Researcher: The target is Lysin: MAVNINHVIGWFDTRKGNVTYSMYGSRNGTDGTADCSGSITQAIRDAGGKAYNYLYSTVTLAPYLAVNGFKRIAKNQDWDAQAGDIVMMSWGNDMASSGGAGGHVGIMKSPTEFISCDYWTGGQQGTAISEHQWEDYYATEVAKGLQYVEVWRLVGGPISASDVKVPVSGSVDQVLNVGEHFKGLPAYRVDRFEYVNNVEQVISYKLANGGHSEEFDWTNNGLGILSIDKVDENGNLVEDQRIDVGDYFRLHSDRIEVVDVDPATNGVAFGTRYGNIWASAESLTEVE

The starting minibinder is: MSDDDKEVLREALEEFEQYLLNEARRIAEEEGIPYGSKSDLKQIIKEHLPDLYEQYKEFLEYL

Computed backbone of the complex, before any changes:
Amino acid sequence: MAVNINHVIGWFDTRKGNVTYSMYGSRNGTDGTADCSGSITQAIRDAGGKAYNYLYSTVTLAPYLAVNGFKRIAKNQDWDAQAGDIVMMSWGNDMASSGGAGGHVGIMKSPTEFISCDYWTGGQQGTAISEHQWEDYYATEVAKGLQYVEVWRLVGGPISASDVKVPVSGSVDQVLNVGEHFKGLPAYRVDRFEYVNNVEQVISYKLANGGHSEEFDWTNNGLGILSIDKVDENGNLVEDQRIDVGDYFRLHSDRIEVVDVDPATNGVAFGTRYGNIWASAESLTEVE
Amino acid sequence: MSDDDKEVLREALEEFEQYLLNEARRIAEEEGIPYGSKSDLKQIIKEHLPDLYEQYKEFLEYL
């Protein structure tokens, strides 16, 4: 389902005059209160965006924008504004430091007009949604210490599942094709930790066939410690997620996309920001 | 998802992860919980910020 950017803007237009600012109520307007990021989350959801389990904050909104087809088009620099641009703001140096009262977010209605659910009137009833000329708003907020602005623009549709593909049994070399998804990577065992520029890296071995292994270097490959699950030697999730040399882990993903294949080895690759990681397809399970 | 779309999400999740790690450090220091590694901080996140950790994890399925 695709986000309709005009419906995102319309969410604010139709509620102007009827929303009171609060970070503690429904946050999405359903009880008559909302905040800046809760309103944006709900406006995108109501406009055809992905379901959410939590109303995001200015710190946590960016992944939701990403899965709904937005891209970050400016980081603390001027841009050619257009209707639908999501403008995220921080009184710290980045959006990670924008927690609590240290951040704000809204949407451009036009190349020059900005609308958001804000605290402009100090929380006066019914006044949270307000419109401003962006240049005036920006100048005012810079005078109050605004340090960082980034802009997100809708450029693609939401992520869809790949078509189901029936394996073709004409070659003994491959059970998966590029663009298909899989699960079942074996657990890896932590071999060592290294530090690169004070960033902790995990180096591990792939467990295969009851203790045989091929080296798998998890060296800052895009996602960090929160993207893996510690497991026991039998592959079962464990409660204590502290990980050390000799412990086992697997990637926290049940749906990994094949980005390359090697029929000669029955190999498949999945991508990271630092390159492809190869695994044997023999023990993998295709998923939707 | 195109490779470009996945990279956008990876960047956003990296920033989210850094936020969670920073919050875990703050919590550990306030409550006197020792930590020596990111996986110690991961355990603190799981125990003290479970809703945010679940929020982070739901985005991993898009990669």
């Amino acid at each position: 389902m695709a986000v309709n950017i005009n419906h995102v803007i319309g969410w604010f237009d139709t509620r102007k005059g009827n929303v009171t600012y609060s970070m503690y109520g429904s946050r999405n307007g359903t009880d008559g209160t909302a905040d800046c990021s809760g309103s944006i989350t709900q406006a995108i959801r109501d406009a055809g965006g992905k379901a959410y389990n939590y109303l995001y904050s200015t710190v946590t909104l960016a992944p939701y924008l990403a899965v709904n087809g937005f891209k970050r088009i400016a980081k603390n620099q001027d841009w050619d504004a257009q209707a639908g641009d999501i403008v995220m703001m921080s009184w710290g140096n980045d959006m990670a430091s924008s927690g609590g009262a240290g951040g704000h977010v809204g949407i451009m209605k036009s190349p020059t007009e900005f609308i958001s659910c804000d605290y402009w009137t100090g929380g006066q009833q019914g006044t949270a949604i307000s419109e401003h000329q962006w240049e005036d708003y920006y100048a005012t907020e810079v005078a109050k210490g605004l340090q960082y602005v980034e802009v997100w623009r809708l450029v693609g549709g939401p992520i869809s599942a790949s078509d189901v593909k029936v394996p073709v049994s004409g070659s003994v070399d491959q059970v998966l094709n590029v663009g298909e998804h899989f699960k079942g990577l074996p657990a890896y065992r932590v071999d060592r930790f290294e530090y690169v520029n004070n960033v902790e890296q995990v180096i591990s071995y792939k467990l295969a066939n009851g203790g045989h292994s091929e080296e798998f270097d998890w060296t800052n490959n895009g996602l960090g410690i929160l993207s893996i699950d510690k497991v026991d030697e039998n592959g079962n999730l464990v409660e204590d997620q502290r990980i050390d040399v000799g412990d086992y882990f697997r990637l926290h993903s049940d749906r990994i996309e094949v980005v390359d294949v090697d029929p000669a080895t029955n190999g498949v690759a999945f991508g990271t920001r630092y390159g492809n990681i190869w695994a044997s397809a023999e023990s993998l399970t295709e998923v939707e | 998802m195109s490779d470009d779309d996945k990279e956008v999400l990876r960047e956003a999740l990296e920033e989210f992860e850094q936020y969670l790690l920073n919050e875990a450090r703050r919590i550990a220091e306030e409550e006197g919980i020792p930590y020596g590694s990111k996986s110690d901080l991961k355990q603190i996140i799981k125990e003290h910020l479970p809703d945010l950790y679940e929020q982070y994890k739901e985005f991993l399925e898009y990669l």

Modeller: Every structure and outcome here is a computed view of the interface, not a laboratory measurement.

Researcher: Where does S37F+K42L stand against the starting design in predicted binding?

Modeller: Far behind. The binder's K42, in helix 2, hydrogen-bonds to the target backbone at I225 and I228, which a leucine side chain cannot do. Loop residue S37 only grazes target E200. The candidate has no reliable pose; losing the lysine is a plausible cause, but the bulky phenylalanine may contribute.

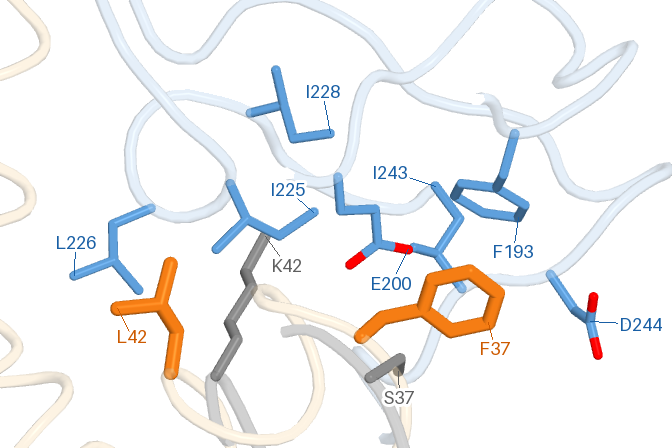
S37F+K42L overlaid on the earlier pose near target E200, I225 and I228, with old side chains gray, new ones orange and target residues blue. Throughout, dashed lines are the polar contacts of just the one model drawn; the description keeps to bonds found in a majority of the models.

Researcher: Would R10D+L20A+S39K+L63E be a step backward?

Modeller: Yes, predicted binding worsens sharply. In helix 1, R10 hydrogen-bonds to target G271's backbone and L20 rests on target L226. S39 in helix 2 sits against target R242 and I243, and terminal L63 against target L223. Altered charges and reduced hydrophobic surface could both hurt, but the candidate cannot be placed with confidence.

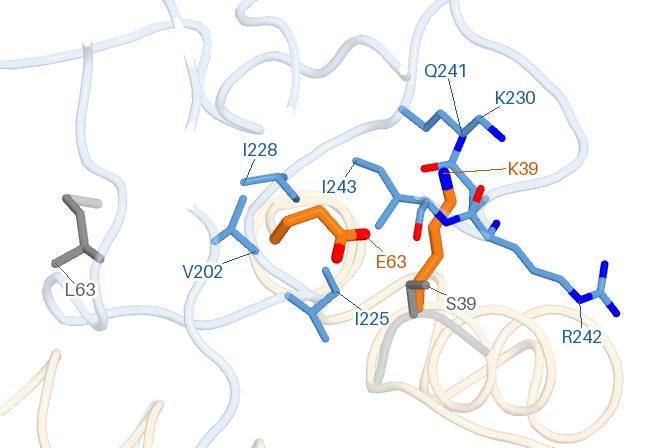
S39K and L63E overlaid on the earlier pose, with target Q241, R242 and I243.

Researcher: Is E17I predicted to bind more strongly than the working design?

Modeller: No, much more weakly. E17 in helix 1 hydrogen-bonds to the target backbone at G224 and I225. Isoleucine has no polar group to offer, and no dependable pose emerges, suggesting that this spot needs a polar side chain.

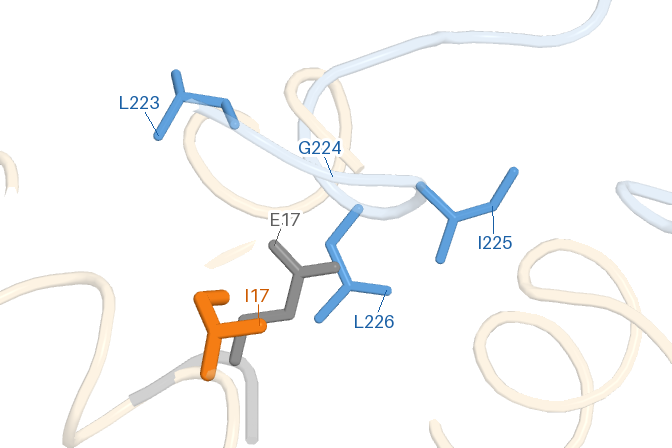
E17I overlaid on the earlier pose beside target G224, I225 and L226.

Researcher: Stronger or weaker for M1A+K46R+Y62E+L63M?

Modeller: Much weaker, by prediction. The binder's end residues, M1 and L63, touch target I159 and L223 respectively, and K46 in helix 2 pairs with target E239. Y62 in helix 3 lies against target K50, V67 and I159. Glutamate may suit that largely hydrophobic patch poorly, though the new contacts are uncertain and no mutation is isolated.

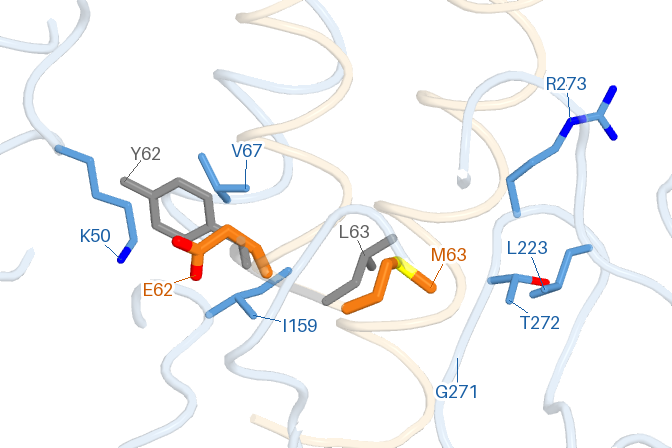
Y62E and L63M with target K50, V67, I159 and L223.

Researcher: Where does L21G+K38R+Y56L+L60F stand against the working design?

Modeller: Far behind in modelled binding. Binder L21 in helix 1 and K38 in helix 2 lie by target I225. In helix 3, Y56 meets target L226, and L60 meets target S227 and H252. Glycine could loosen the helix and resized side chains could spoil the fit, but there is no trustworthy pose to check.

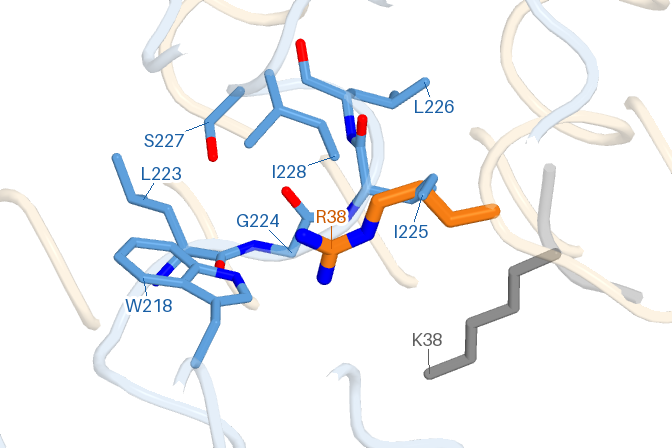
K38R overlaid on the earlier pose near target G224, I225 and L226.

Researcher: Would L63M alone be a step backward?

Modeller: No, the prediction is more like standing still. The binder's last residue trades packing against target L223 for a backbone hydrogen bond with target S162. That tolerance suggests the earlier loss involving L63M owes more to its companion mutations. The starting sequence remains the working design.

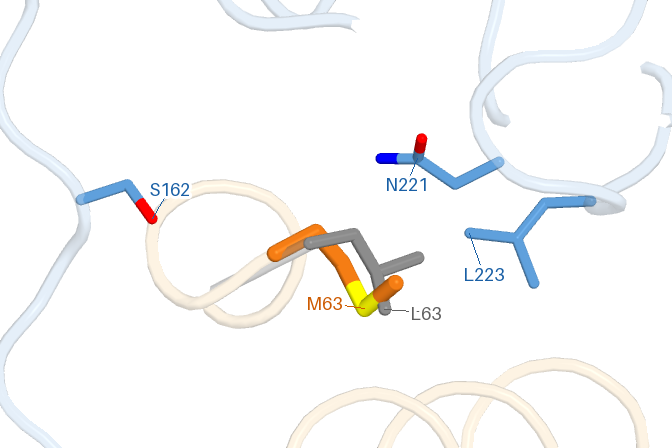
L63M with target S162, N221 and L223.

Researcher: Is Y53F+Y62E expected to be a stronger binder?

Modeller: No, weaker. Both sit in helix 3. Y53 leans on target L226 and hydrogen-bonds to its backbone, and phenylalanine lacks the hydroxyl for that bond. Y62E again removes a ring from beside target V67. With the pose unresolved, either could be responsible.

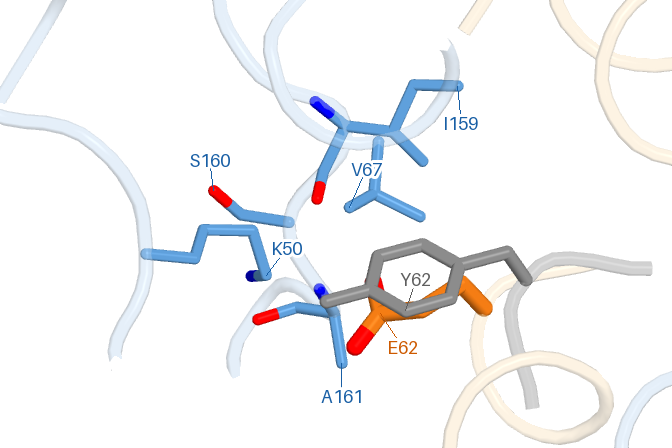
Y62E with target K50, V67 and I159.

Researcher: Which word fits Y53L, stronger or weaker?

Modeller: Weaker, by a large predicted margin. Leucine gives up both the hydroxyl and the ring that meet target L226, and the candidate finds no convincing placement. Hydrophobicity alone appears insufficient at this position.

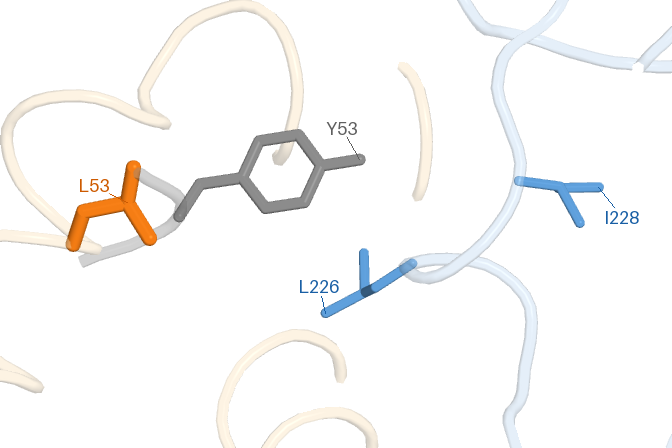
Y53L overlaid on the earlier pose beside target L226 and I228.

Researcher: How does E7R+L20F+Q55M+L63H compare with the working design?

Modeller: It is predicted to fall far behind. E7 in helix 1 skims target R273, which might repel an arginine. Binder L20 contacts target L226, where phenylalanine might crowd. Q55 in helix 3 lies against target Y54 and Y56, and binder L63 against target L223. The new arrangement is too uncertain to assign blame.

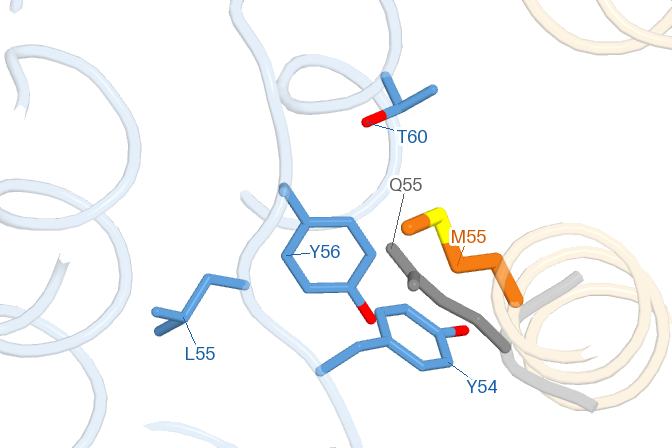
Q55M with target Y54, L55 and Y56.

Researcher: Would R10Q+E11N set the binder back?

Modeller: Yes, computed binding worsens. In helix 1, R10 reaches target G271's backbone, while E11 brushes target R72. Shorter, neutral amides may lack the reach or charge for these partners, though no clear pose confirms it.

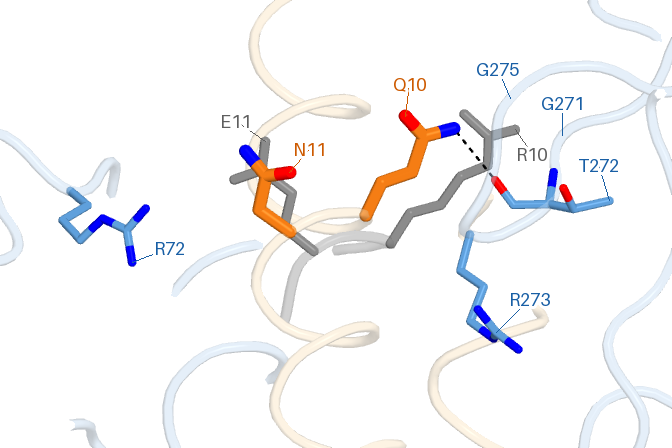
R10Q+E11N with target R72, G271 and R273.

Researcher: Is K38Q a stronger binder in the predictions?

Modeller: Yes, stronger. Lysine at this helix 2 position rests on target I225. Glutamine keeps that contact and adds packing and a backbone hydrogen bond with target E200, so a neutral amide seems to fit better. Elsewhere, binder K57 gains a salt bridge to target D229, while binder E14 loses its bridge to target R273. K38Q enters the working design.

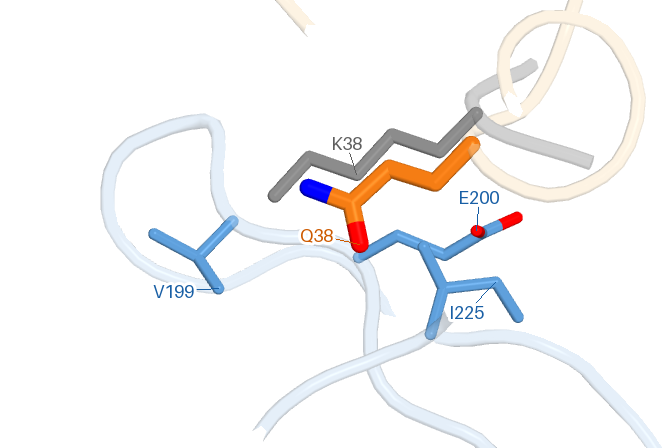
K38Q with target V199, E200 and I225.

Researcher: Stronger or weaker with K57R added?

Modeller: Neither; predicted binding is about equal. In helix 3, arginine preserves lysine's salt bridge to target D229 and its bond to target L226's backbone. It adds a hydrogen bond to target H252, while binder V8 loses touch with target A66. Either positive residue seems to serve, and lysine stays.

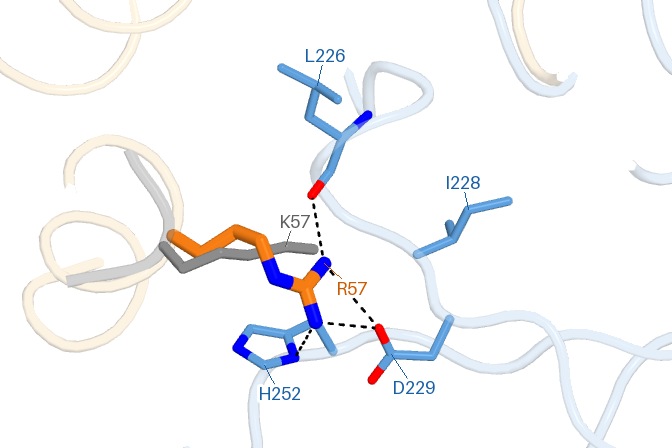
K57R with target L226, D229 and H252.

Researcher: Where does K46Y+Y56F+E61S+Y62F stand against the working design?

Modeller: Ahead in predicted binding. In helix 2, Y46 replaces a salt bridge to target E239 with packing against target E239 and Q241. In helix 3, F56 still meets target L226, and F62 keeps target K50 and V67 but leaves I159, suggesting these hydroxyls are dispensable. Binder S61 touches target R255, whereas glutamate hardly engaged the target. Binder Q38 also gains contacts with target N198 and V199. No single mutation can take the credit, and all four carry forward.

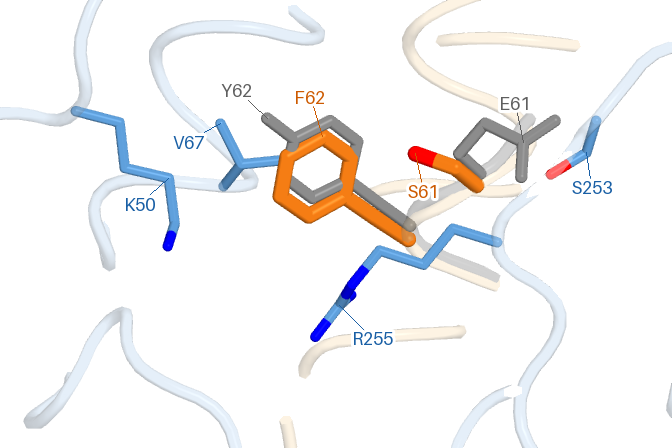
Y62F and E61S with target K50, V67 and R255, the old binder overlaid on the new pose.

Researcher: Would F59T be a step backward?

Modeller: Yes, modelled binding worsens. F59 in helix 3 nestles among target Y56, P63, Y64 and V67. The smaller threonine reaches only Y56 and P63 there. Contacts gained elsewhere apparently cannot compensate for leaving this hydrophobic patch underfilled, so F59 stays.

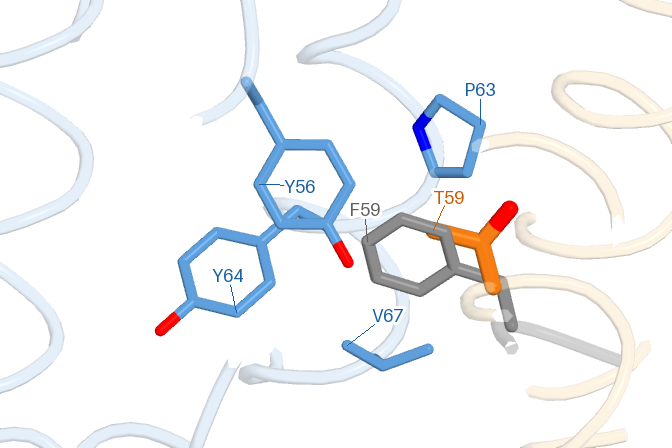
F59T with target Y56, P63, Y64 and V67.

Researcher: Is L21F+K57R expected to bind more strongly than the working design?

Modeller: Yes, more strongly. In helix 1, F21 keeps leucine's contact with target L226 and extends to target V199. R57 retains the bridge to target D229 and hydrogen-bonds to target H252, as binder E54 now does too. Since K57R alone was level in an earlier background, the larger ring is the likelier contributor, though it is not isolated. Both join the working design.

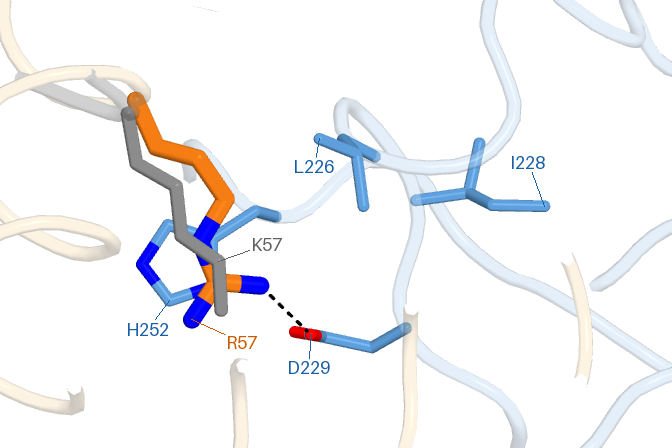
K57R with target I228, D229 and H252.

Researcher: Stronger or weaker for R10K+E11D+F21M+R57F?

Modeller: Much weaker, as computed. In helix 1, K10 loses arginine's bond to target T272's backbone, the shorter D11 drops a salt bridge to target R72, and M21 no longer reaches target V199. In helix 3, F57 lies against target S227, H252 and S253 but cannot pair with D229. These losses probably add up, and none of the mutations is kept.

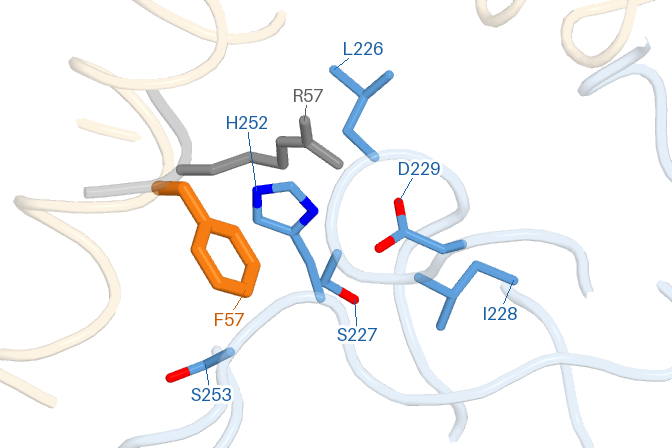
R57F with target S227, D229, H252 and S253.

Researcher: Where does D51E stand against the working design?

Modeller: Level in predicted binding. D51 in helix 3 scarcely reaches target Y54, and the longer glutamate settles against it with the same charge. That contact seems to add little, so aspartate stays.

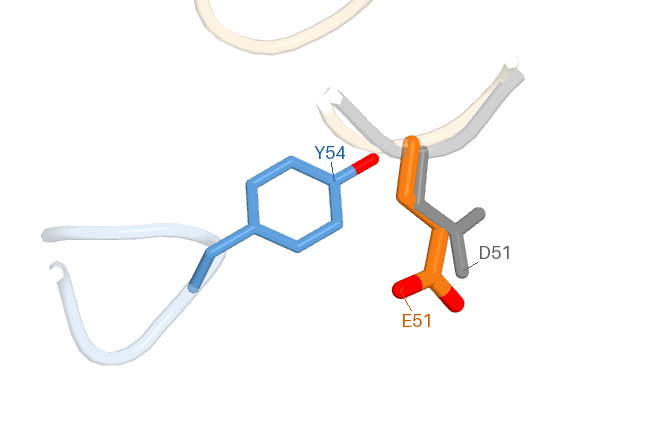
D51E beside target Y54.

Researcher: Which design comes out best overall?

Modeller: The one carrying L21F+K38Q+K46Y+Y56F+K57R+E61S+Y62F. Its interface is confidently modelled, and its predicted binding is far better than at the start.

Its sequence is: MSDDDKEVLREALEEFEQYLFNEARRIAEEEGIPYGSQSDLKQIIYEHLPDLYEQFREFLSFL

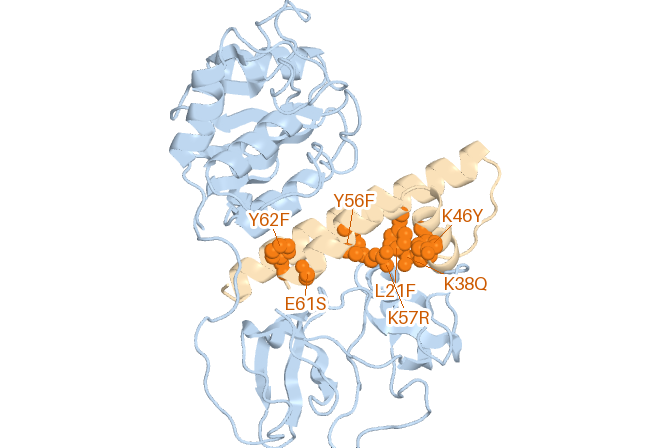
The final complex, with the target pale blue, the binder pale orange and side chains that differ from the start as orange spheres.

Researcher: What does this target want from a binder?

Modeller: The predictions favor hydrophobic cover around target L226, supplied by binder L20, F21, I45, Y53 and F56. They also favor a large ring at binder 59 against target Y56, P63, Y64 and V67, with binder L9 and F62 alongside.

Polar side chains anchor that packing. The favored ones are glutamine at 38 for the target backbone at N198 and E200, lysine at 42 for the target backbone at I225 and I228, and tyrosine at 53 for that of L226. Charges are matched too: in the final model, binder E17 pairs with target R273, binder E11 with target R72, and a positive residue at 57 with target D229.

The clearest things to avoid, each predicted to weaken binding by itself, are isoleucine at binder 17, leucine at 53 and threonine at 59. Removing the charge at 42 or 57, shortening 10 and 11, or putting glutamate at 62 also looks unfavorable, though that evidence comes only from combined mutations. Positions 51 and 63 appear to tolerate conservative changes.